Substitutions in an antibody Fv modelled against a CRP-like cAMP-binding protein

The target was a CRP-like cAMP-binding protein from Kaistiaceae: MDIFRALRALPLFEAFDEAELTTLAGLAKVRNFPSGAVLMSQGDFGTSMFVVTAGKARVTLHAPGGPKEIALLGPGEMAGEISLLTGATRTATVTAVGRLEAIEIDKATFGTIVAMRKPILERIAAVIEQRRAELGRVRQDAQAWRTGGFGYQELVAKMTQHYGR

The starting Fv, with its heavy chain (HC) and light chain (LC) each numbered sequentially, was: VH: QVQLVESGAEVKKPGSSVKVSCKASGGSFSNYILSWVRQAPGRGLEWMGRFIPFLDTANYAQNFPGRVTITADKSTSTVYMELRSLTSDDTAVYYCARQVNQFTLGVWGQGTMVTVSS VL: AIRMTQSPSTLSASVGDRVTITCRASQTIEYGLAWYQQKPGKAPKLLIYDADSLSSGVPSRFSGSGSGTEFTLTISSLQPDDFATYYCQQDYNWREYTFGQGTRLEIK

Co-folded model of the target and the binder:
Amino acid sequence: MDIFRALRALPLFEAFDEAELTTLAGLAKVRNFPSGAVLMSQGDFGTSMFVVTAGKARVTLHAPGGPKEIALLGPGEMAGEISLLTGATRTATVTAVGRLEAIEIDKATFGTIVAMRKPILERIAAVIEQRRAELGRVRQDAQAWRTGGFGYQELVAKMTQHYGR
Amino acid sequence: QVQLVESGAEVKKPGSSVKVSCKASGGSFSNYILSWVRQAPGRGLEWMGRFIPFLDTANYAQNFPGRVTITADKSTSTVYMELRSLTSDDTAVYYCARQVNQFTLGVWGQGTMVTVSS
Amino acid sequence: AIRMTQSPSTLSASVGDRVTITCRASQTIEYGLAWYQQKPGKAPKLLIYDADSLSSGVPSRFSGSGSGTEFTLTISSLQPDDFATYYCQQDYNWREYTFGQGTRLEIK
């Protein structure tokens, strides 16, 4: 798998220049999850995001009567980016459906990129806000779990605090 | 609205290869995961593999080891399926299908008849 | 690979009948099942995805149910346009999609 090419094709990584993306791709890890494996649990602190490359992931919210499925994620879709970027708790539980392959990007990896270029956080926040607005219009019933409830200014502030100055 | 248009029917000799094209129109090509499915006359459907645009790669069903290559030309929004070392058992209609919601074969091409005979 | 077995292989019925076609998976596929309709000389048409979700433009007389290893497609009141071959397909194993062998629905 060419991690660099996969990440370059994704909206979140539009903010990264080629050198930053090369560094990120070199540090990112391909992970395999057996069916039923939990990638993240709602309410937990998380230090990674995942990009699905093969298989399915189920997104659920805690609800009376048991977990409520709000989305299925396939190749090219991502989860956990808000927790990675802001330090906020996970907004949903994500579980593998069948065998799942994903690219994992952890906080330490992402922090290396931030250290290379401090203005990148504002650009990332702008891309996230724009891409979420677009996705929100198309996938409105899942919008709340994807946004984490943060607007641009709050997102910049949270990311700056999370990764330091 | 996505539409899929396949190349025309082909007659091939055993031992040769065939390359079928599937042109996508409507929507963004980078979002289209395209599968190939074949159907021999009077038979059921058999999944052959798919092209995954954001990875710029394909994956293949186990029943076609080393015989199938799936490629794409993003500039023309076209996906190609090449099947090599043809035998009469490869006589079939070859469909391309877009995976809607990343999984489901929701939009289908019209099919390409490939006849393999000596 | 996950084997998908349909029953019956052929079904004869009259207009107005309630028809049920069964699909069984060789292992659990949870809700990862689609149903397709195919008429002679035509491409398959998606009817049902995720076991019970009706595809856009499909008449409400079609419904799907089941989970795990056993699934059904039901046509509540058969219409002349419904005489076709029906296939189930699992997408639980995303790496290796497999279809049932088909059920041919014929006019009685």
């Amino acid at each position: 798998m060419d991690i660099f090419r996969a990440l370059r094709a994704l909206p979140l990584f539009e903010a990264f220049d080629e050198a930053e993306l090369t560094t990120l791709a070199g540090l990112a890890k391909v992970r395999n999850f057996p069916s039923g494996a939990v990638l993240m649990s709602q309410g937990d602190f998380g230090t990674s995001m995942f990009v699905v490359t093969a298989g399915k992931a189920r997104v659920t919210l805690h609800a009376p009567g048991g977990p409520k499925e709000i989305a299925l994620l396939g190749p090219g879709e991502m989860a956990g980016e808000i927790s990675l970027l802001t330090g906020a708790t996970r907004t949903a539980t994500v579980t593998a459906v069948g065998r799942l392959e994903a690219i994992e990007i952890d906080k330490a990896t992402f922090g290396t990129i931030v250290a290379m270029r401090k203005p990148i956080l504002e650009r990332i926040a702008a891309v996230i806000e724009q891409r979420r607005a677009e996705l929100g219009r198309v996938r409105q019933d899942a919008q709340a779990w994807r946004t984490g409830g943060f607007g641009y200014q709050e997102l910049v502030a949270k990311m700056t605090q999370h990764y330091g100055r | 609205q996505v539409q899929l248009v396949e190349s025309g029917a082909e007659v091939k000799k055993p031992g040769s290869s065939v390359k079928v094209s599937c042109k996508a129109s409507g929507g963004s090509f980078s979002n289209y995961i395209l599968s190939w499915v074949r159907q021999a006359p009077g038979r059921g459907l058999e999944w052959m593999g798919r092209f995954i645009p954001f990875l710029d790669t394909a994956n293949y069903a186990q029943n076609f080891p080393g015989r199938v290559t799936i490629t794409a030309d993003k500039s023309t929004s076209t996906v190609y399926m090449e099947l090599r070392s043809l035998t009469s058992d490869d006589t079939a209609v070859y469909y391309c299908a877009r995976q809607v919601n990343q999984f489901t074969l929701g939009v289908w091409g019209q099919g390409t008849m490939v006849t393999v005979s000596s | 690979a996950i084997r998908m077995t349909q029953s019956p292989s052929t079904l004869s019925a009259s207009v107005g009948d309630r028809v049920t076609i069964t699909c069984r998976a060789s292992q659990t596929i949870e809700y990862g099942l689609a149903w397709y309709q195919q008429k002679p000389g035509k491409a398959p048409k998606l009817l049902i995805y995720d076991a019970d979700s009706l595809s856009s433009g499909v008449p409400s007389r079609f419904s799907g149910s089941g989970s795990g290893t056993e699934f059904t497609l039901t046509i509540s009141s058969l219409q002349p346009d419904d005489f076709a071959t029906y296939y189930c397909q699992q997408d639980y194993n995303w790496r290796e999609y497999t279809f049932g062998q088909g059920t041919r629905l014929e006019i009685k």

All structures and outcomes described here were predicted by computation, and none was measured.

The first candidate changed HC Phe54 to Leu in CDR-H2, and there was reason to expect much weaker binding than in the starting design. The phenylalanine had rested against Ala6, Leu10, Thr53, Pro75 and Gly76 of the target, whereas the variant could not be reliably placed. Leucine is also hydrophobic, so this largely nonpolar patch probably needed the broad, flat ring.

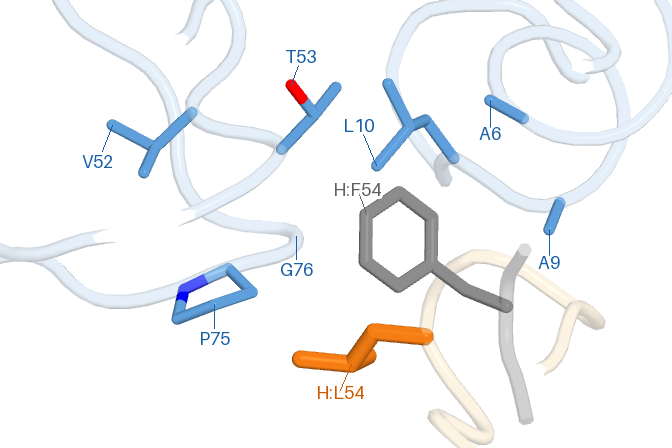
HC Phe54 to Leu near target Ala6, Leu10 and Pro75, with the old side chain gray, the new one orange and target residues blue. Here and below, any dashes link polar atoms that lie close in one sampled model; only those that persist from model to model count as bonds in the text.

The next candidate combined HC Phe54 to Asp with LC Asp50 to Glu (CDR-L2) and LC Arg95 to Thr (CDR-L3). Together they greatly weakened predicted binding. No dependable pose emerged. LC Asp50 had only grazed target Leu72, while LC Arg95 had lain against target Arg99. Replacing the HC ring with a charge was a plausible cause, though it was not tested alone.

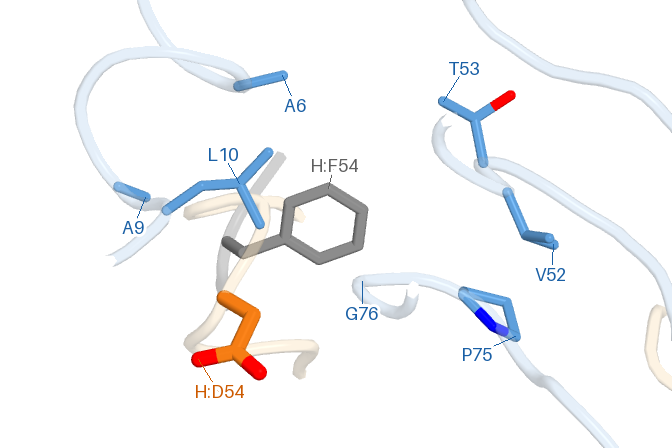
HC Phe54 to Asp near target Ala6, Leu10, Thr53 and Pro75.

LC Glu30 to Asp and LC Gly32 to Tyr, both in CDR-L1, came with LC Tyr92 to Phe in CDR-L3. Predicted affinity improved on the best design so far. The shorter acid kept the salt bridge to target Arg58. Where glycine had offered almost nothing, tyrosine met target Lys56, Leu72 and Val97 and hydrogen-bonded to Arg58. LC Phe92 stayed against target Val97 and Gly98 but gave up hydrogen bonds to Ser35 and the Gly98 backbone. Elsewhere, HC Ile33 reached target Pro75 and LC Tyr31 bonded to target Glu69. All three substitutions were carried forward, with their individual shares unresolved.

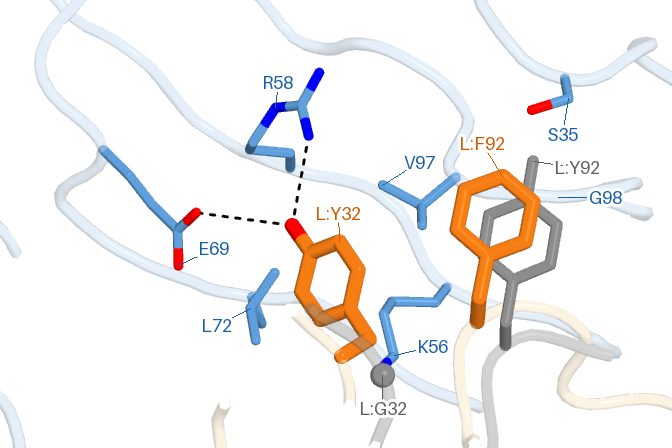
LC Tyr92 to Phe and LC Gly32 to Tyr among target Ser35, Arg58, Leu72 and Val97.

In the HC Phe54 to Asn variant, modelled binding was weaker than in the best design so far. The small amide only skimmed the target around Ala6, Leu10 and Gly76. HC Ile52 and HC Leu55 gained contact with target Pro75, but apparently could not replace the ring.

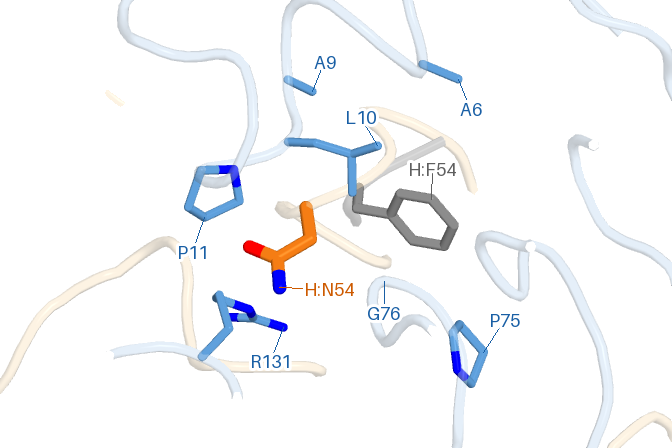
HC Phe54 to Asn near target Ala6, Leu10, Pro75 and Gly76.

Setting LC Tyr32 to Ala against the best design so far gave a tie in predicted binding. Alanine lost the hydrogen bond to target Arg58 and nearly all the packing, just brushing Lys56. The tyrosine was retained, but its extensive contacts seemed dispensable and were unlikely to explain the earlier gain alone.

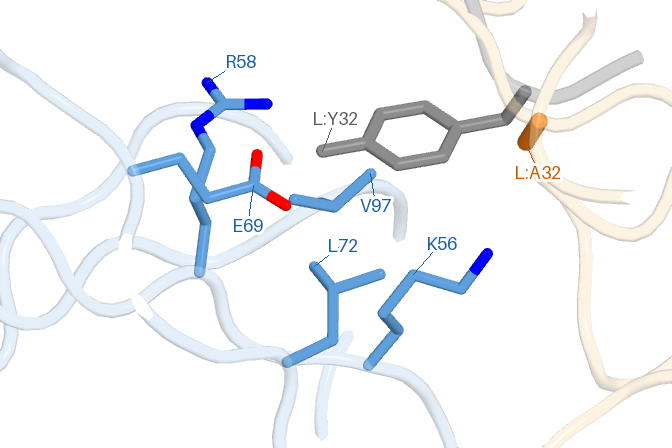
LC Tyr32 to Ala beside target Lys56, Arg58, Leu72 and Val97.

With HC Ile33 to Val (CDR-H1), LC Asp30 to Glu and LC Trp94 to Tyr (CDR-L3), there were grounds to expect weaker binding. Valine no longer held contact with target Pro75, and HC Phe54 slipped from target Thr53 and Pro75 toward Ala9. The glutamate still paired with target Arg58, and tyrosine covered target Ala54, Gly55 and Pro75 as tryptophan had. Looser packing around the proline may have been responsible, but no single substitution could be blamed.

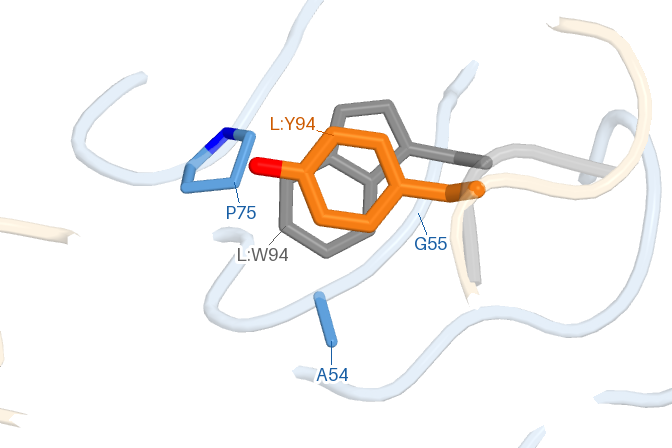
LC Trp94 to Tyr against target Ala54, Gly55 and Pro75.

Changing LC Asp91 to Phe in CDR-L3 weakened predicted binding. Its backbone hydrogen bond to target Lys56 survived, but the salt bridge to that lysine disappeared, and new hydrogen bonds from neighbouring LC residues did not compensate. A bulky, uncharged ring presumably suited the lysine's surroundings less well than an acid.

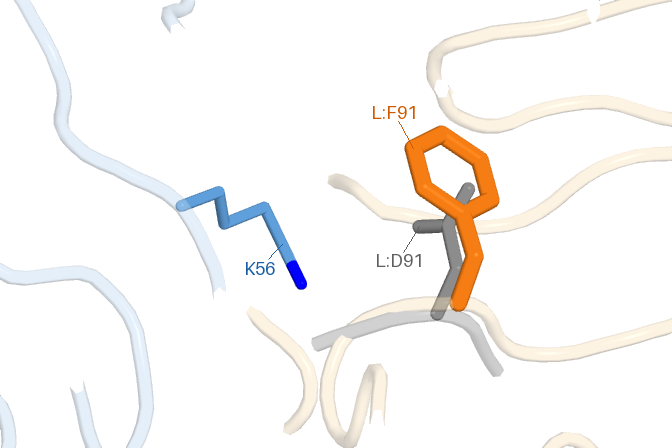
LC Asp91 to Phe beside target Lys56.

For HC Ile52 to Pro and HC Leu55 to Tyr in CDR-H2, joined by HC Phe103 to Tyr in CDR-H3, predicted affinity fell far below that of the best design so far. The model found no convincing complex. HC Leu55 had contacted target Met1 and Thr53, HC Phe103 had covered target Lys56, Leu72 and Gly74, and HC Ile52 had been marginal. Proline may have distorted the loop, or the tyrosines may have crowded the interface.

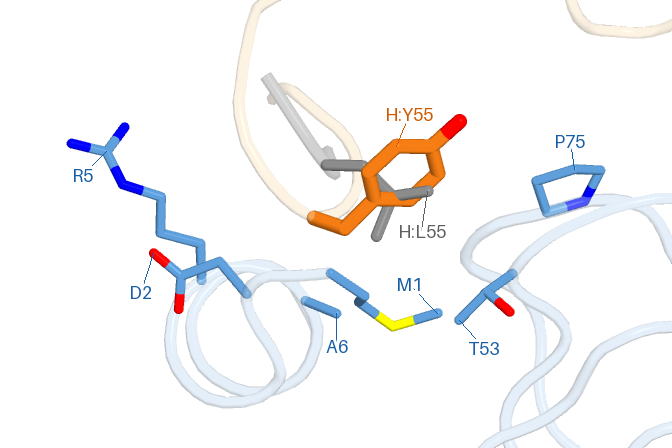
HC Leu55 to Tyr near target Met1, Ala6 and Thr53.

The HC Ile33 to Glu variant was predicted to hold the target much more weakly than the best design so far. Isoleucine had packed against target Pro75, and without it the pose became uncertain. Burying a carboxylate beside a nonpolar proline ring would probably be costly, since nothing there would replace its lost water.

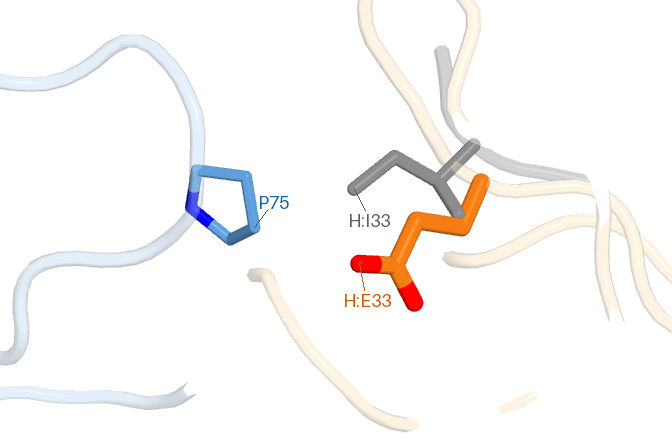
HC Ile33 to Glu beside target Pro75.

Between HC Asp56 to Leu, in CDR-H2, and the best design so far, computed binding was about even. Leucine kept the packing against target Arg5 without the salt bridge. Either that ion pair contributed little or nonpolar contact made up for it. The aspartate stayed.

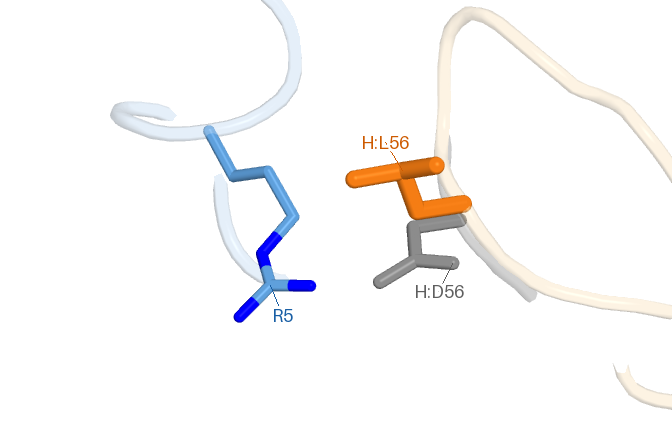
HC Asp56 to Leu beside target Arg5.

A candidate with HC Ile52 to Met, HC Leu55 to Asp and LC Asp50 to Trp was expected to bind far more weakly. Methionine and tryptophan made firmer contact with target Pro75 and Leu72, respectively. However, the new aspartate left target Met1 and Thr53 for Ala6, while HC Ile33 lost target Pro75 and HC Phe54 lost target Thr53. A charge within this hydrophobic cluster may have outweighed the added packing, although its effect was not isolated.

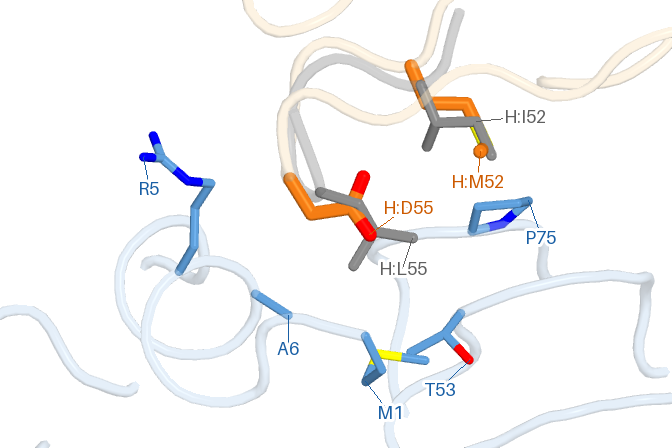
HC Leu55 to Asp and HC Ile52 to Met near target Met1, Ala6, Thr53 and Pro75.

The effect of LC Arg95 to Tyr was to strengthen predicted binding. The arginine had placed its positive charge close to target Arg99. Tyrosine kept the packing there and also reached target Ala54, so relief of repulsion and added contact probably both helped. This substitution was carried forward.

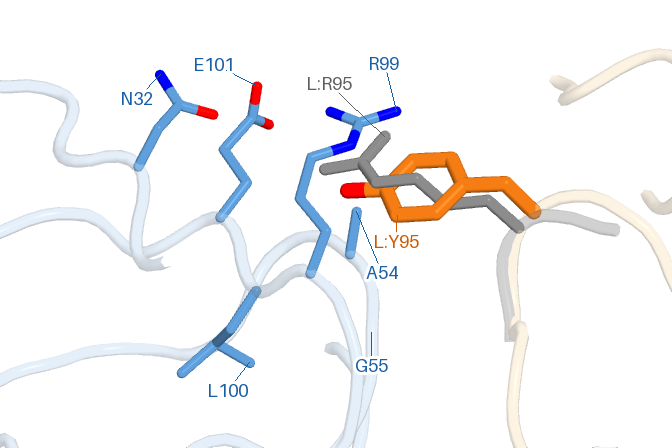
LC Arg95 to Tyr near target Ala54 and Arg99.

After LC Phe92 to Tyr, predicted affinity remained level with the best design so far. The ring still lay against target Val97 but lost Gly98, and the hydrogen bonds of the starting design did not return. The hydroxyl appeared to add little, and phenylalanine was kept.

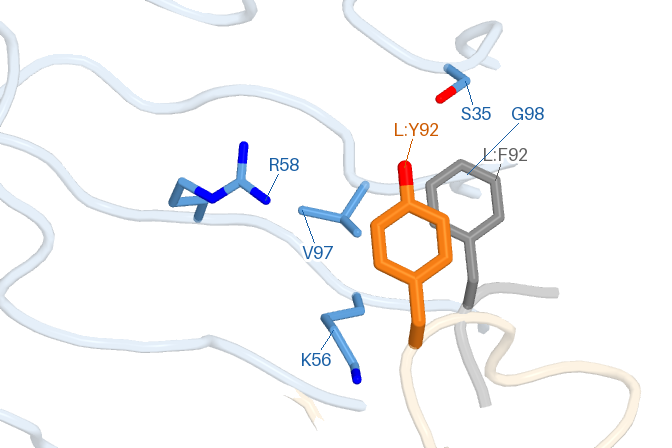
LC Phe92 to Tyr near target Ser35, Val97 and Gly98.

In the variant combining HC Leu55 to Val, HC Gln99 to Ser (CDR-H3) and LC Tyr31 to Lys (CDR-L1), modelled binding was stronger than in the best design so far. Lysine turned a hydrogen bond with target Glu69 into a salt bridge. Valine touched target Met1 as well as Thr53, HC Ile52 settled on target Pro75, and HC Phe54 shifted from target Thr53 toward Ala9. Neither residue at HC position 99 made lasting contact. Charge pairing and repacking were both plausible contributors, and all three substitutions were carried forward.

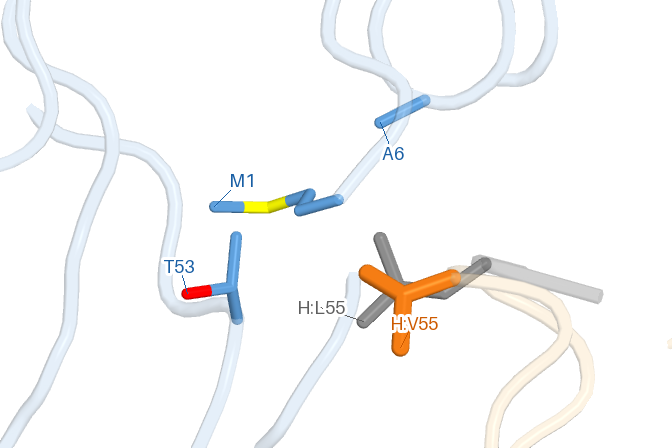
HC Leu55 to Val near target Met1, Ala6 and Thr53.

Comparing HC Phe54 to Tyr, HC Asp56 to Asn and LC Asp91 to Pro, made together, with the best design so far gave the latter a large predicted advantage. The variant had no trustworthy pose. It removed the acids paired with target Arg5 and Lys56, constrained the CDR-L3 backbone and added a hydroxyl at the nonpolar patch. Since leucine had been tolerated at HC position 56, the other two changes were the likelier causes.

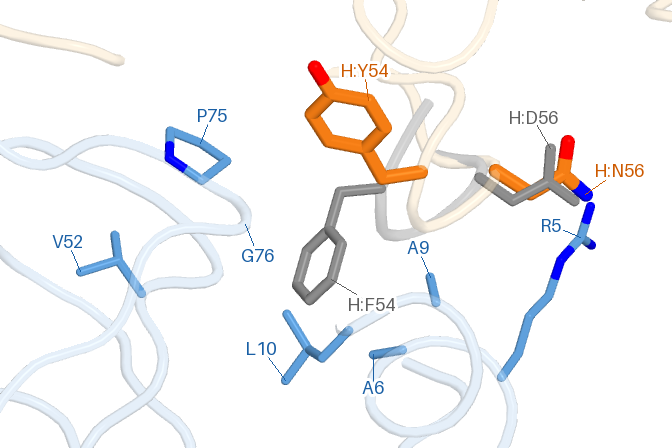
HC Phe54 to Tyr and HC Asp56 to Asn, overlaid on the earlier design's pose, near target Arg5, Ala6, Leu10 and Pro75.

For LC Asp91 to Glu, there was reason to expect neither stronger nor weaker binding. The backbone hydrogen bond to target Lys56 remained, but the salt bridge did not. Losing that bridge therefore could not fully explain the decline with phenylalanine, whose bulk or lack of charge probably also mattered. The aspartate was retained.

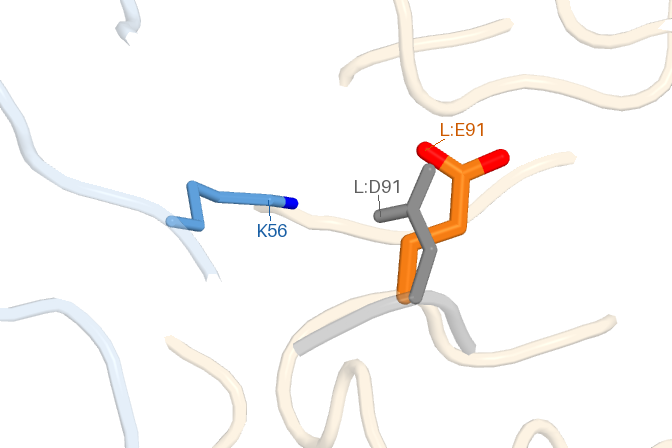
LC Asp91 to Glu beside target Lys56.

The best design overall carried HC Val55 and Ser99 with LC Asp30, Lys31, Tyr32, Phe92 and Tyr95. Its interface was modelled with confidence, and its predicted binding was far better than at the start.

Its sequence was: VH: QVQLVESGAEVKKPGSSVKVSCKASGGSFSNYILSWVRQAPGRGLEWMGRFIPFVDTANYAQNFPGRVTITADKSTSTVYMELRSLTSDDTAVYYCARSVNQFTLGVWGQGTMVTVSS VL: AIRMTQSPSTLSASVGDRVTITCRASQTIDKYLAWYQQKPGKAPKLLIYDADSLSSGVPSRFSGSGSGTEFTLTISSLQPDDFATYYCQQDFNWYEYTFGQGTRLEIK

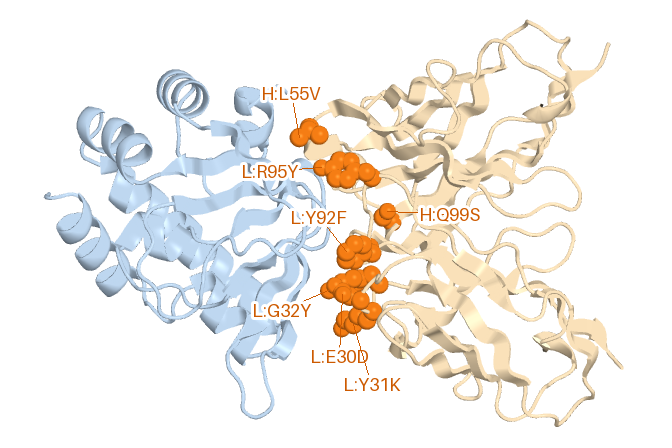
The final complex, with the target pale blue, the Fv pale orange and side chains that differ from the start as orange spheres.

The predictions chiefly favored hydrophobic coverage of the target surface around Ala6, Leu10, Pro75 and Gly76. This called for phenylalanine at HC position 54 and isoleucine at HC position 33, with a compact aliphatic residue at HC position 55 in the best design. On the LC, they favored an acid at position 91 near target Lys56 and tyrosine at position 95 beside target Arg99. Lysine at LC position 31 complemented target Glu69, though it was never tested alone. HC Gln102 and Phe103 near target Gly74, LC Asp30 at target Arg58 and LC Trp94 over target Ala54 completed the interface without their importance being isolated, while HC position 56 and LC positions 32 and 92 tolerated the alternatives tried singly. The predictions disfavored shrinking HC Phe54, putting charge into the HC hydrophobic cluster, placing a bulky ring at LC position 91 and facing target Arg99 with another positive charge.